# Reading a minibinder's interface with 5-formyltetrahydrofolate cyclo-ligase

The starting design is a three-helix minibinder of 67 residues, and its target is 5-formyltetrahydrofolate cyclo-ligase.

Target sequence: MATDHKDSIRQLVWPRLREVAFPDSRFHFDFSSFIADFHGSDAAIERLASLLCYTHAKVVFITPDNCLELLRLRALQDGKKVLVTTYAIRRGFWLLDPAIITTAEDRKLASLLDTMEKPGLGRHLTLAEMQQLDLRVDLMVTGTGAINQAGIRFGKGHGFFDLEWAMLSSIHVVNSSVPCVAVVHDCQVLDEELRPEVFDTVCDHIITPTQALEVQGSVHKPDCGILWGKLQPGMLEDIPPLQELQKVQEKC

Starting binder: MSLETLLLKTWILLKRLEGALGTDEIKAMVKEVSFYAENVDKIDEDESEAVYEASKKRAEELENELR

Structure prediction before any mutation:
């Protein structure tokens, strides 16, 4: 019953998103395979850049979603370190450091997942290396398929953003005070009440081309870590930092 | 959307097409659009807009051919 209703919402949202989205070079308009960029994402990024949580942040985690490419560029231009994952986290976490990425051309190349792995741009980090650096993330930003006005993202159980939160919080790179911001198109904001699972990371802000919505009250940030028994098949094998975390936790 | 932002989004599309197709035409377009995006406040607006429109149109044609 609830699963059928969520599937119906995706069917409602995706046709509207199709009218405003930019296609992906590999997946075109198959929104089950990627989080799209859209007309007005630049306006959303400008609204995000005006938030105090962004202005004060020195290190920002920004997902690989297509709508956030120019935000990764903007953050580097603003002198912020950017922590990012590769698509589906298959090659883990990468740090973009503006003290190393110093030319306008290199900042543009670093903002794209296809080129950030080139020598001299992104630096791959294991979870252990993040701990050695005493890395602290001040802000996390994600796109999503749909979100309600309470900051609850609509999705299929353990989304990649929730895995990223769980891994980073397990090694104390983030804590419950770190704000999470969603960047979406207006058509992806729904009025429907959603009930988050214990592992769902609720967003504090919802930013669209036309609005900056602050979720009122305390929002849920998971403290349950990775729920290993609830991982989708293949995720553990496909995600190296997840394997790393599991080994560390098994020894303890 | 500012002309700089439009040029940057066109550059992003061209970089992806460069990865897939790798032609001299695309490489030249990448360099041209990058130059205009970096110099938008120093170059005549009408000239930059013309580069944006031509590059966007050509990039979309190439993307459709890839499909």

Helix 1 supplies most of the interface. Its L8, W11 and I12 lie against a patch that includes target L70, K108 and L112, while its K9 and R16 form salt bridges with target D37 and E69, respectively. On helix 2, binder S34 and E38 meet target E105 and K108, and the binder's terminal R67 reaches target H28.

All structures and outcomes here are computed, with none measured in an assay. Each variant is compared with the reference, meaning the best design so far.

## The middle of helix 1

Does binder substitution R16→L affect binding to the target?

Result: It seems to: predicted binding weakens sharply. Binder R16 pairs with target E69, whereas the leucine variant cannot be placed reliably on the target. Leucine has no charge, so the missing salt bridge is a likely cause.

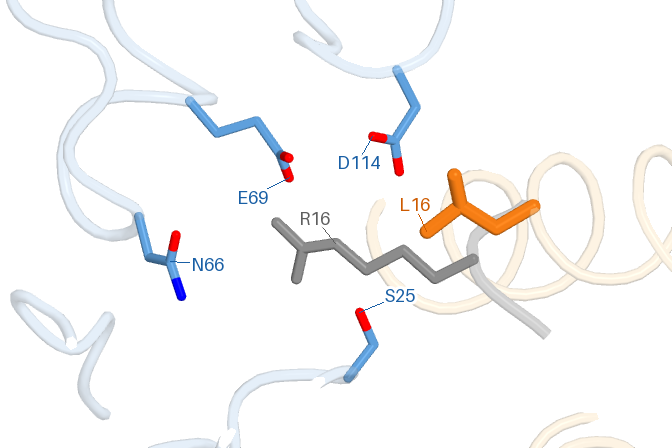
R16→L near target N66 and E69, with the old side chain gray, the new one orange and target residues blue. Throughout, dashed lines are the polar contacts of just the one model drawn; only those that persist from model to model count as bonds in the text.

Does R16→V make the binder bind better?

Result: No, it is predicted to bind far worse, again without a dependable pose. Two hydrophobic replacements fare alike, suggesting that target E69 calls for arginine's charge and reach. The binder keeps R16.

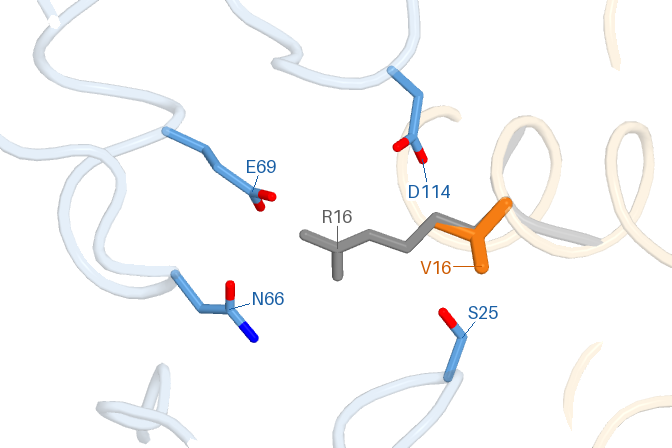
R16→V laid onto the earlier pose, near target N66 and E69.

How does the W11→Q variant stack up against the reference?

Result: Far behind it in the prediction. Binder W11 spreads its rings over target K108, L109 and L112, and with glutamine no convincing arrangement emerges. A smaller, polar side chain probably cannot cover this largely nonpolar surface. The starting design remains the reference.

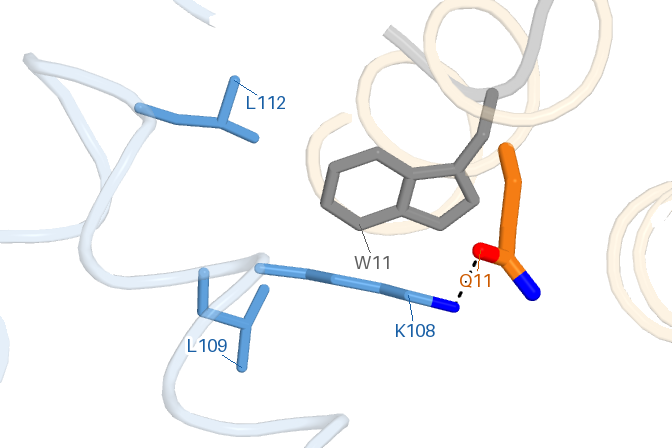
W11→Q beside target K108, L109 and L112.

## Binder positions 20 and 63

Should A20→I go into an affinity-maturation round?

Result: Yes; it is predicted to boost binding, and the variant becomes the reference. Neither side chain at this helix 1 position touches the target steadily. Elsewhere, binder R16 gains a hydrogen bond to target N66, and binder E38 meets target A104. The benefit may be indirect, since contacts at the substituted position do not explain it.

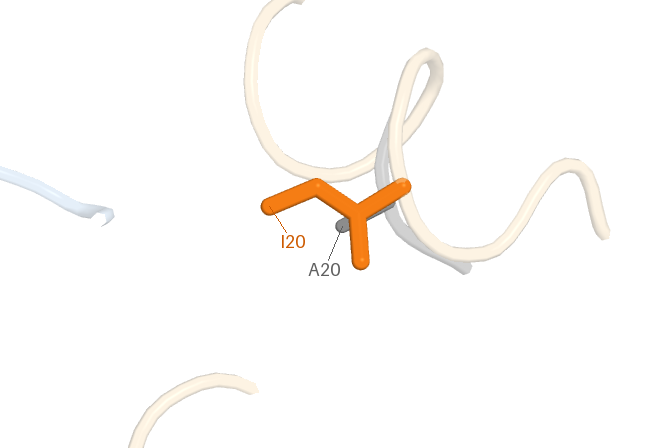
A20→I, with no target residue near enough to draw.

True or false: the E63→I variant binds less tightly than the reference.

Result: False; it is predicted to bind more tightly, and E63→I is carried forward. Binder E63, on helix 3, only grazes target P23, D24 and S25. Isoleucine settles against these loop residues and target H28, plausibly helped by the removal of a negative charge near D24. Binder L13 and L17 also gain contacts with the loop, although binder L8, S34 and E38 lose some elsewhere.

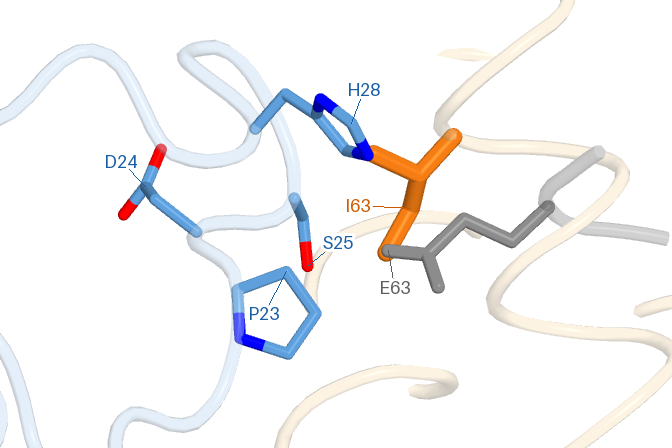
E63→I beside target P23, D24, S25 and H28.

## Along helices 1 and 2

Does K15→L change how well the binder holds the target?

Result: Apparently so: modelled binding weakens, and K15 stays. Binder K15 rests on target L112, while leucine keeps that contact and adds target T115. The contacts do not account for the decline, a reminder that touching more of the target need not help.

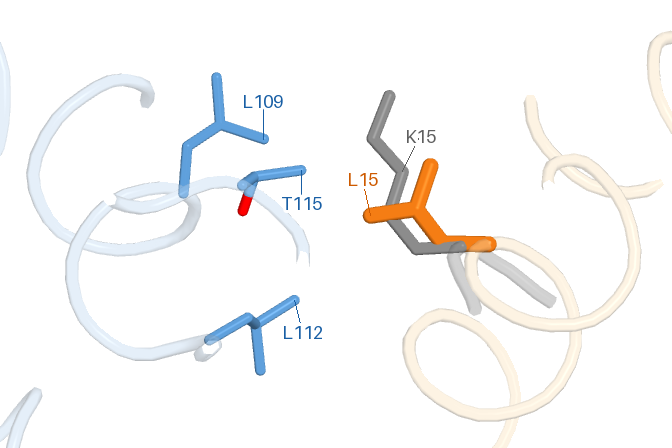
K15→L near target L109, L112 and T115.

Does I20→V + E38→D improve binding?

Result: Yes, predicted binding goes up, and both substitutions enter the reference. Binder I20 by now touches target S25 and R26; valine keeps only S25. On helix 2, the shorter D38 retains the salt bridge to target K108 and still sits near the like charge of target E105.

The pose shifts too. Binder M1 trades target F22 and H39 for E46, binder L8 gains target L73, and binder K9 replaces T5 against target D42. Neither substitution is tested alone, so neither can take the credit.

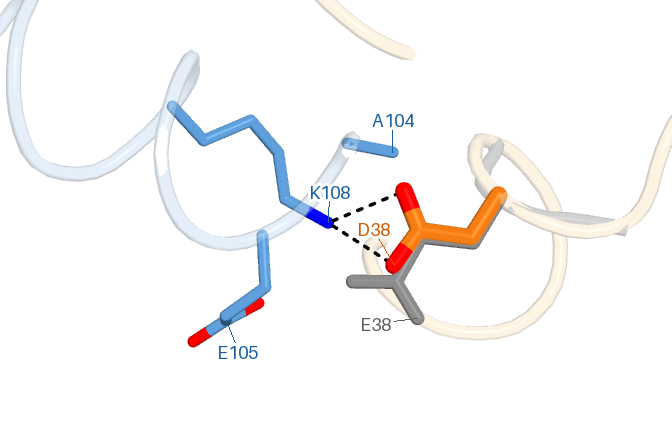
E38→D near target A104, E105 and K108, with the old binder laid onto the new pose.

Where does L13→M + G19→D stand relative to the reference?

Result: Far behind on computed binding, so neither is kept. Binder L13 leans on target F22, but methionine finds no lasting contact. Binder G19 only brushes target S25, whereas aspartate brings a negative charge close to target D114. The binder shifts, and its R16 loses contact with target D37. Lost packing and charge repulsion are both plausible causes, and this variant cannot separate them.

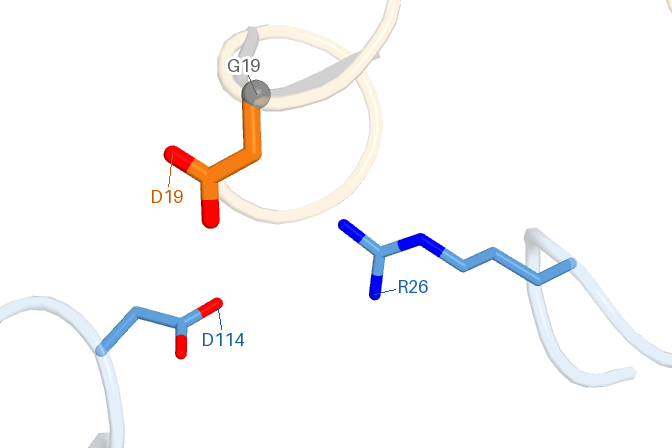
G19→D near target R26 and D114, with the old binder laid onto the new pose.

Does L8→K belong in an affinity-maturation round?

Result: No; it is expected to undermine binding severely. Binder L8 lies against target L73 and K108, while lysine holds no stable contact. The pose moves, and binder I12 loses target L70. A positive charge probably suits neither the target's leucine nor its neighboring lysine.

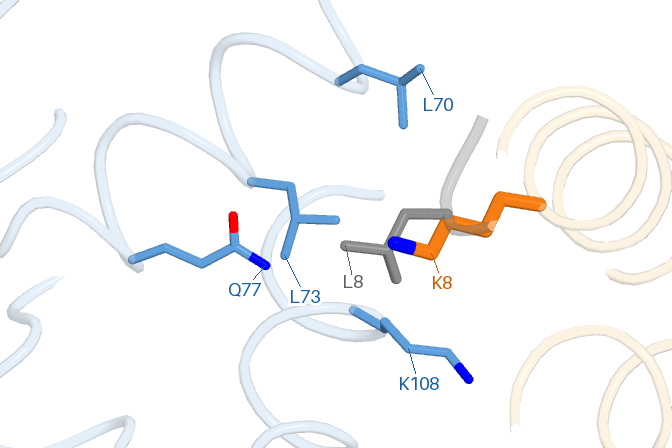
L8→K among target L70, L73, Q77 and K108.

True or false: L13→Q loosens binding compared with the reference.

Result: True, it is predicted to bind less tightly, so L13 stays. Glutamine gives up leucine's contact with target F22 and merely skims target P23, as the pose shifts. Methionine also loses F22 in the earlier paired variant, which suggests that leucine's shape matters along with its hydrophobicity.

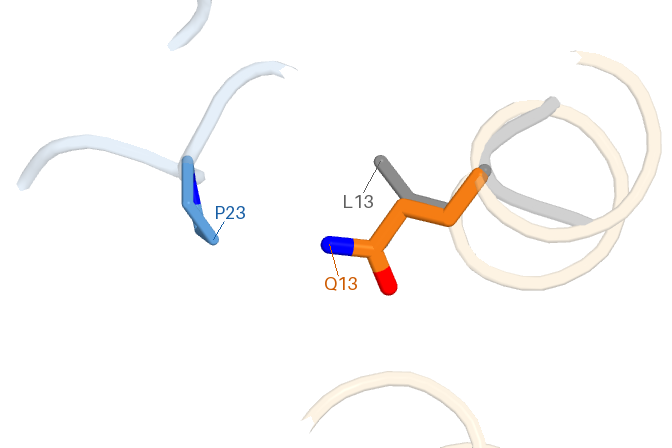
L13→Q near target P23, with the old binder laid onto the new pose.

## The first turns of helix 1

Does K9→S have any effect on binding?

Result: It seems to: predicted binding improves, making this variant the reference. Binder K9 forms a salt bridge with target D37, hydrogen-bonds to target S41 and touches target D42 and L70. Serine contacts only D42, now with a hydrogen bond. Meanwhile, binder R16 leaves target D37 to lie against and hydrogen-bond with target N66. The small side chain may let the helix seat more comfortably, outweighing the lost salt bridge.

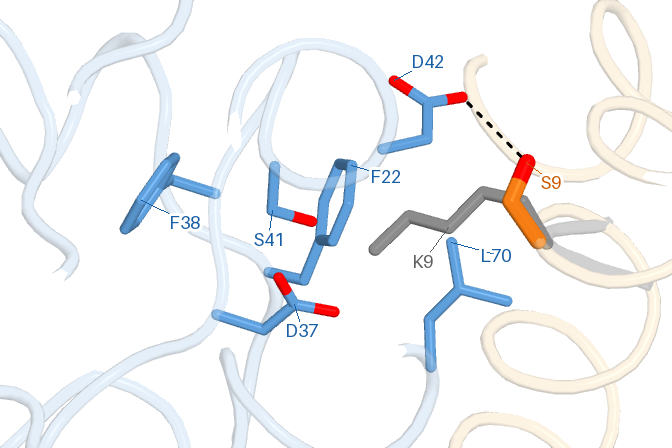
K9→S near target D37, S41, D42 and L70.

How does the T5→F variant compare with the reference?

Result: Roughly level in predicted binding. Binder T5 scarcely reaches target E46 and L70, whereas phenylalanine lies against target D42, I45, L70 and R74. Binder E4 also gains a hydrogen bond to target Q77, and binder R67 a contact with target V20. Covering charged residues with a nonpolar ring may offset the added packing, though the contacts leave this unsettled. T5 stays.

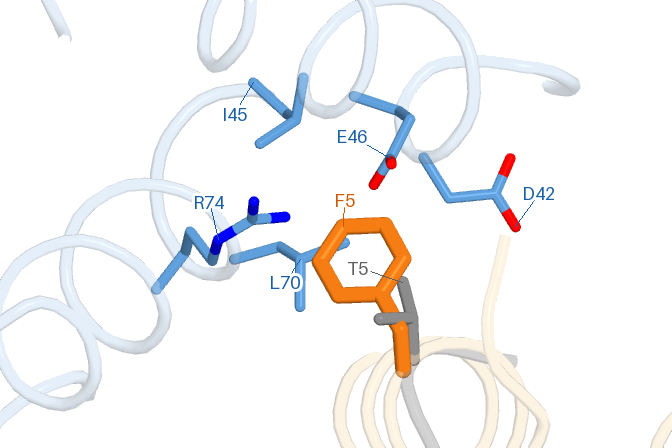
T5→F among target D42, I45, E46, L70 and R74.

## Binder positions 11, 20 and 52

Does W11→F strengthen binding?

Result: No, computed binding stays about the same, and the reference keeps W11. Both side chains rest on target K108 and L112. Set beside the glutamine variant, this suggests that a single aromatic ring covers enough of the patch.

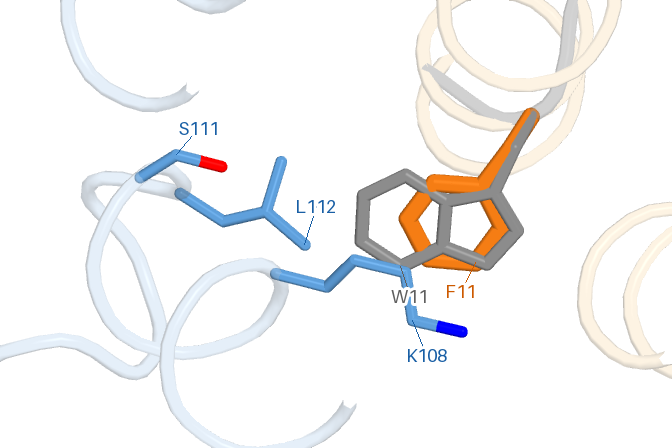
W11→F beside target K108, S111 and L112.

Should V20→M + Y52→K be taken into affinity maturation?

Result: No; the pair is predicted to weaken binding greatly. In the reference, binder V20 touches target S25, and binder Y52, on helix 3, has no consistent target contact. The variant yields no trustworthy pose. Methionine might crowd the target loop, or lysine might disturb the binder's own fold, but neither explanation is tested separately.

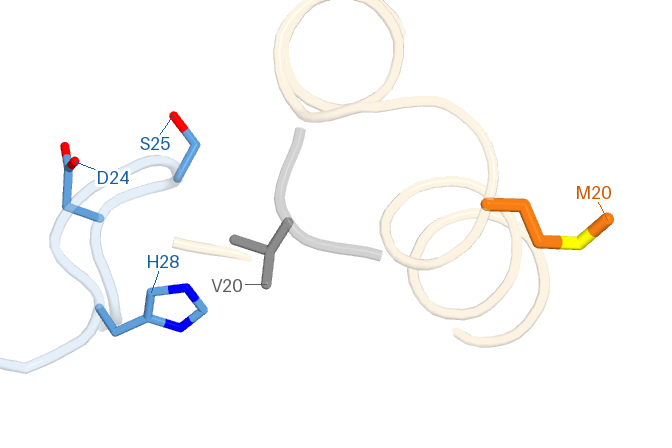
V20→M laid onto the earlier pose, near target D24, S25 and H28.

True or false: the W11→T variant holds the target less tightly than the reference does.

Result: True, and by a wide predicted margin. Threonine loses tryptophan's contacts with target K108 and L112, makes no steady ones of its own, and leaves the binder in a different pose. Together with the glutamine and phenylalanine variants, this points to a need for a broad nonpolar side chain. W11 stays.

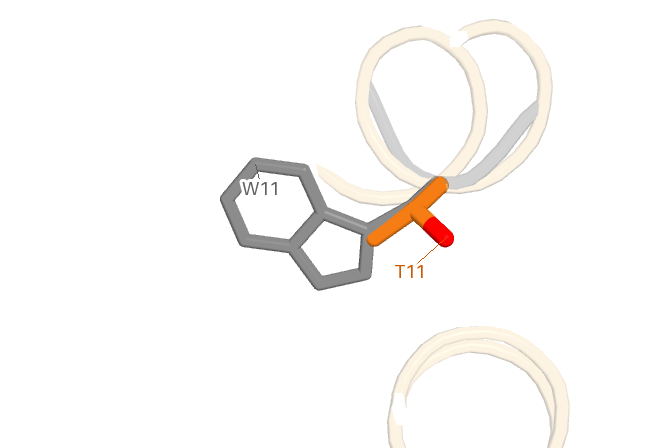
W11→T with the old binder laid onto the new pose and no target residue near enough to draw.

## The interface as a whole

The best design overall carries K9→S + A20→V + E38→D + E63→I. It is predicted to bind far better than the starting design, with a confidently modelled interface.

Its sequence: MSLETLLLSTWILLKRLEGVLGTDEIKAMVKEVSFYADNVDKIDEDESEAVYEASKKRAEELINELR

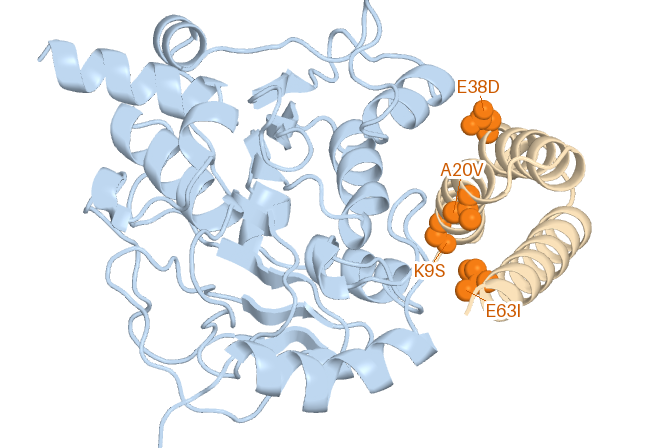
The final complex, with the target pale blue, the binder pale orange and side chains that differ from the start as orange spheres.

The predictions favor a binder anchored through helix 1: leucine at position 8 against target L73 and K108, an aromatic ring at 11 over target K108 and L112, leucine at 13 on target F22, and arginine at 16 reaching target E69 and N66. Around that core, they prefer serine to lysine at binder position 9, beside target D42, and isoleucine to glutamate at 63, against the target loop around P23. Binder V20 and D38 are supported only as a pair.

They argue against replacing binder R16 with a short hydrophobic residue, putting charged or polar side chains at 8, 11 or 13, and exchanging K15 for leucine. An acidic residue near target D114 is also suspect, though seen only in a paired substitution. Extra contacts alone, as at binder positions 5 and 15, are no assurance of better predicted binding.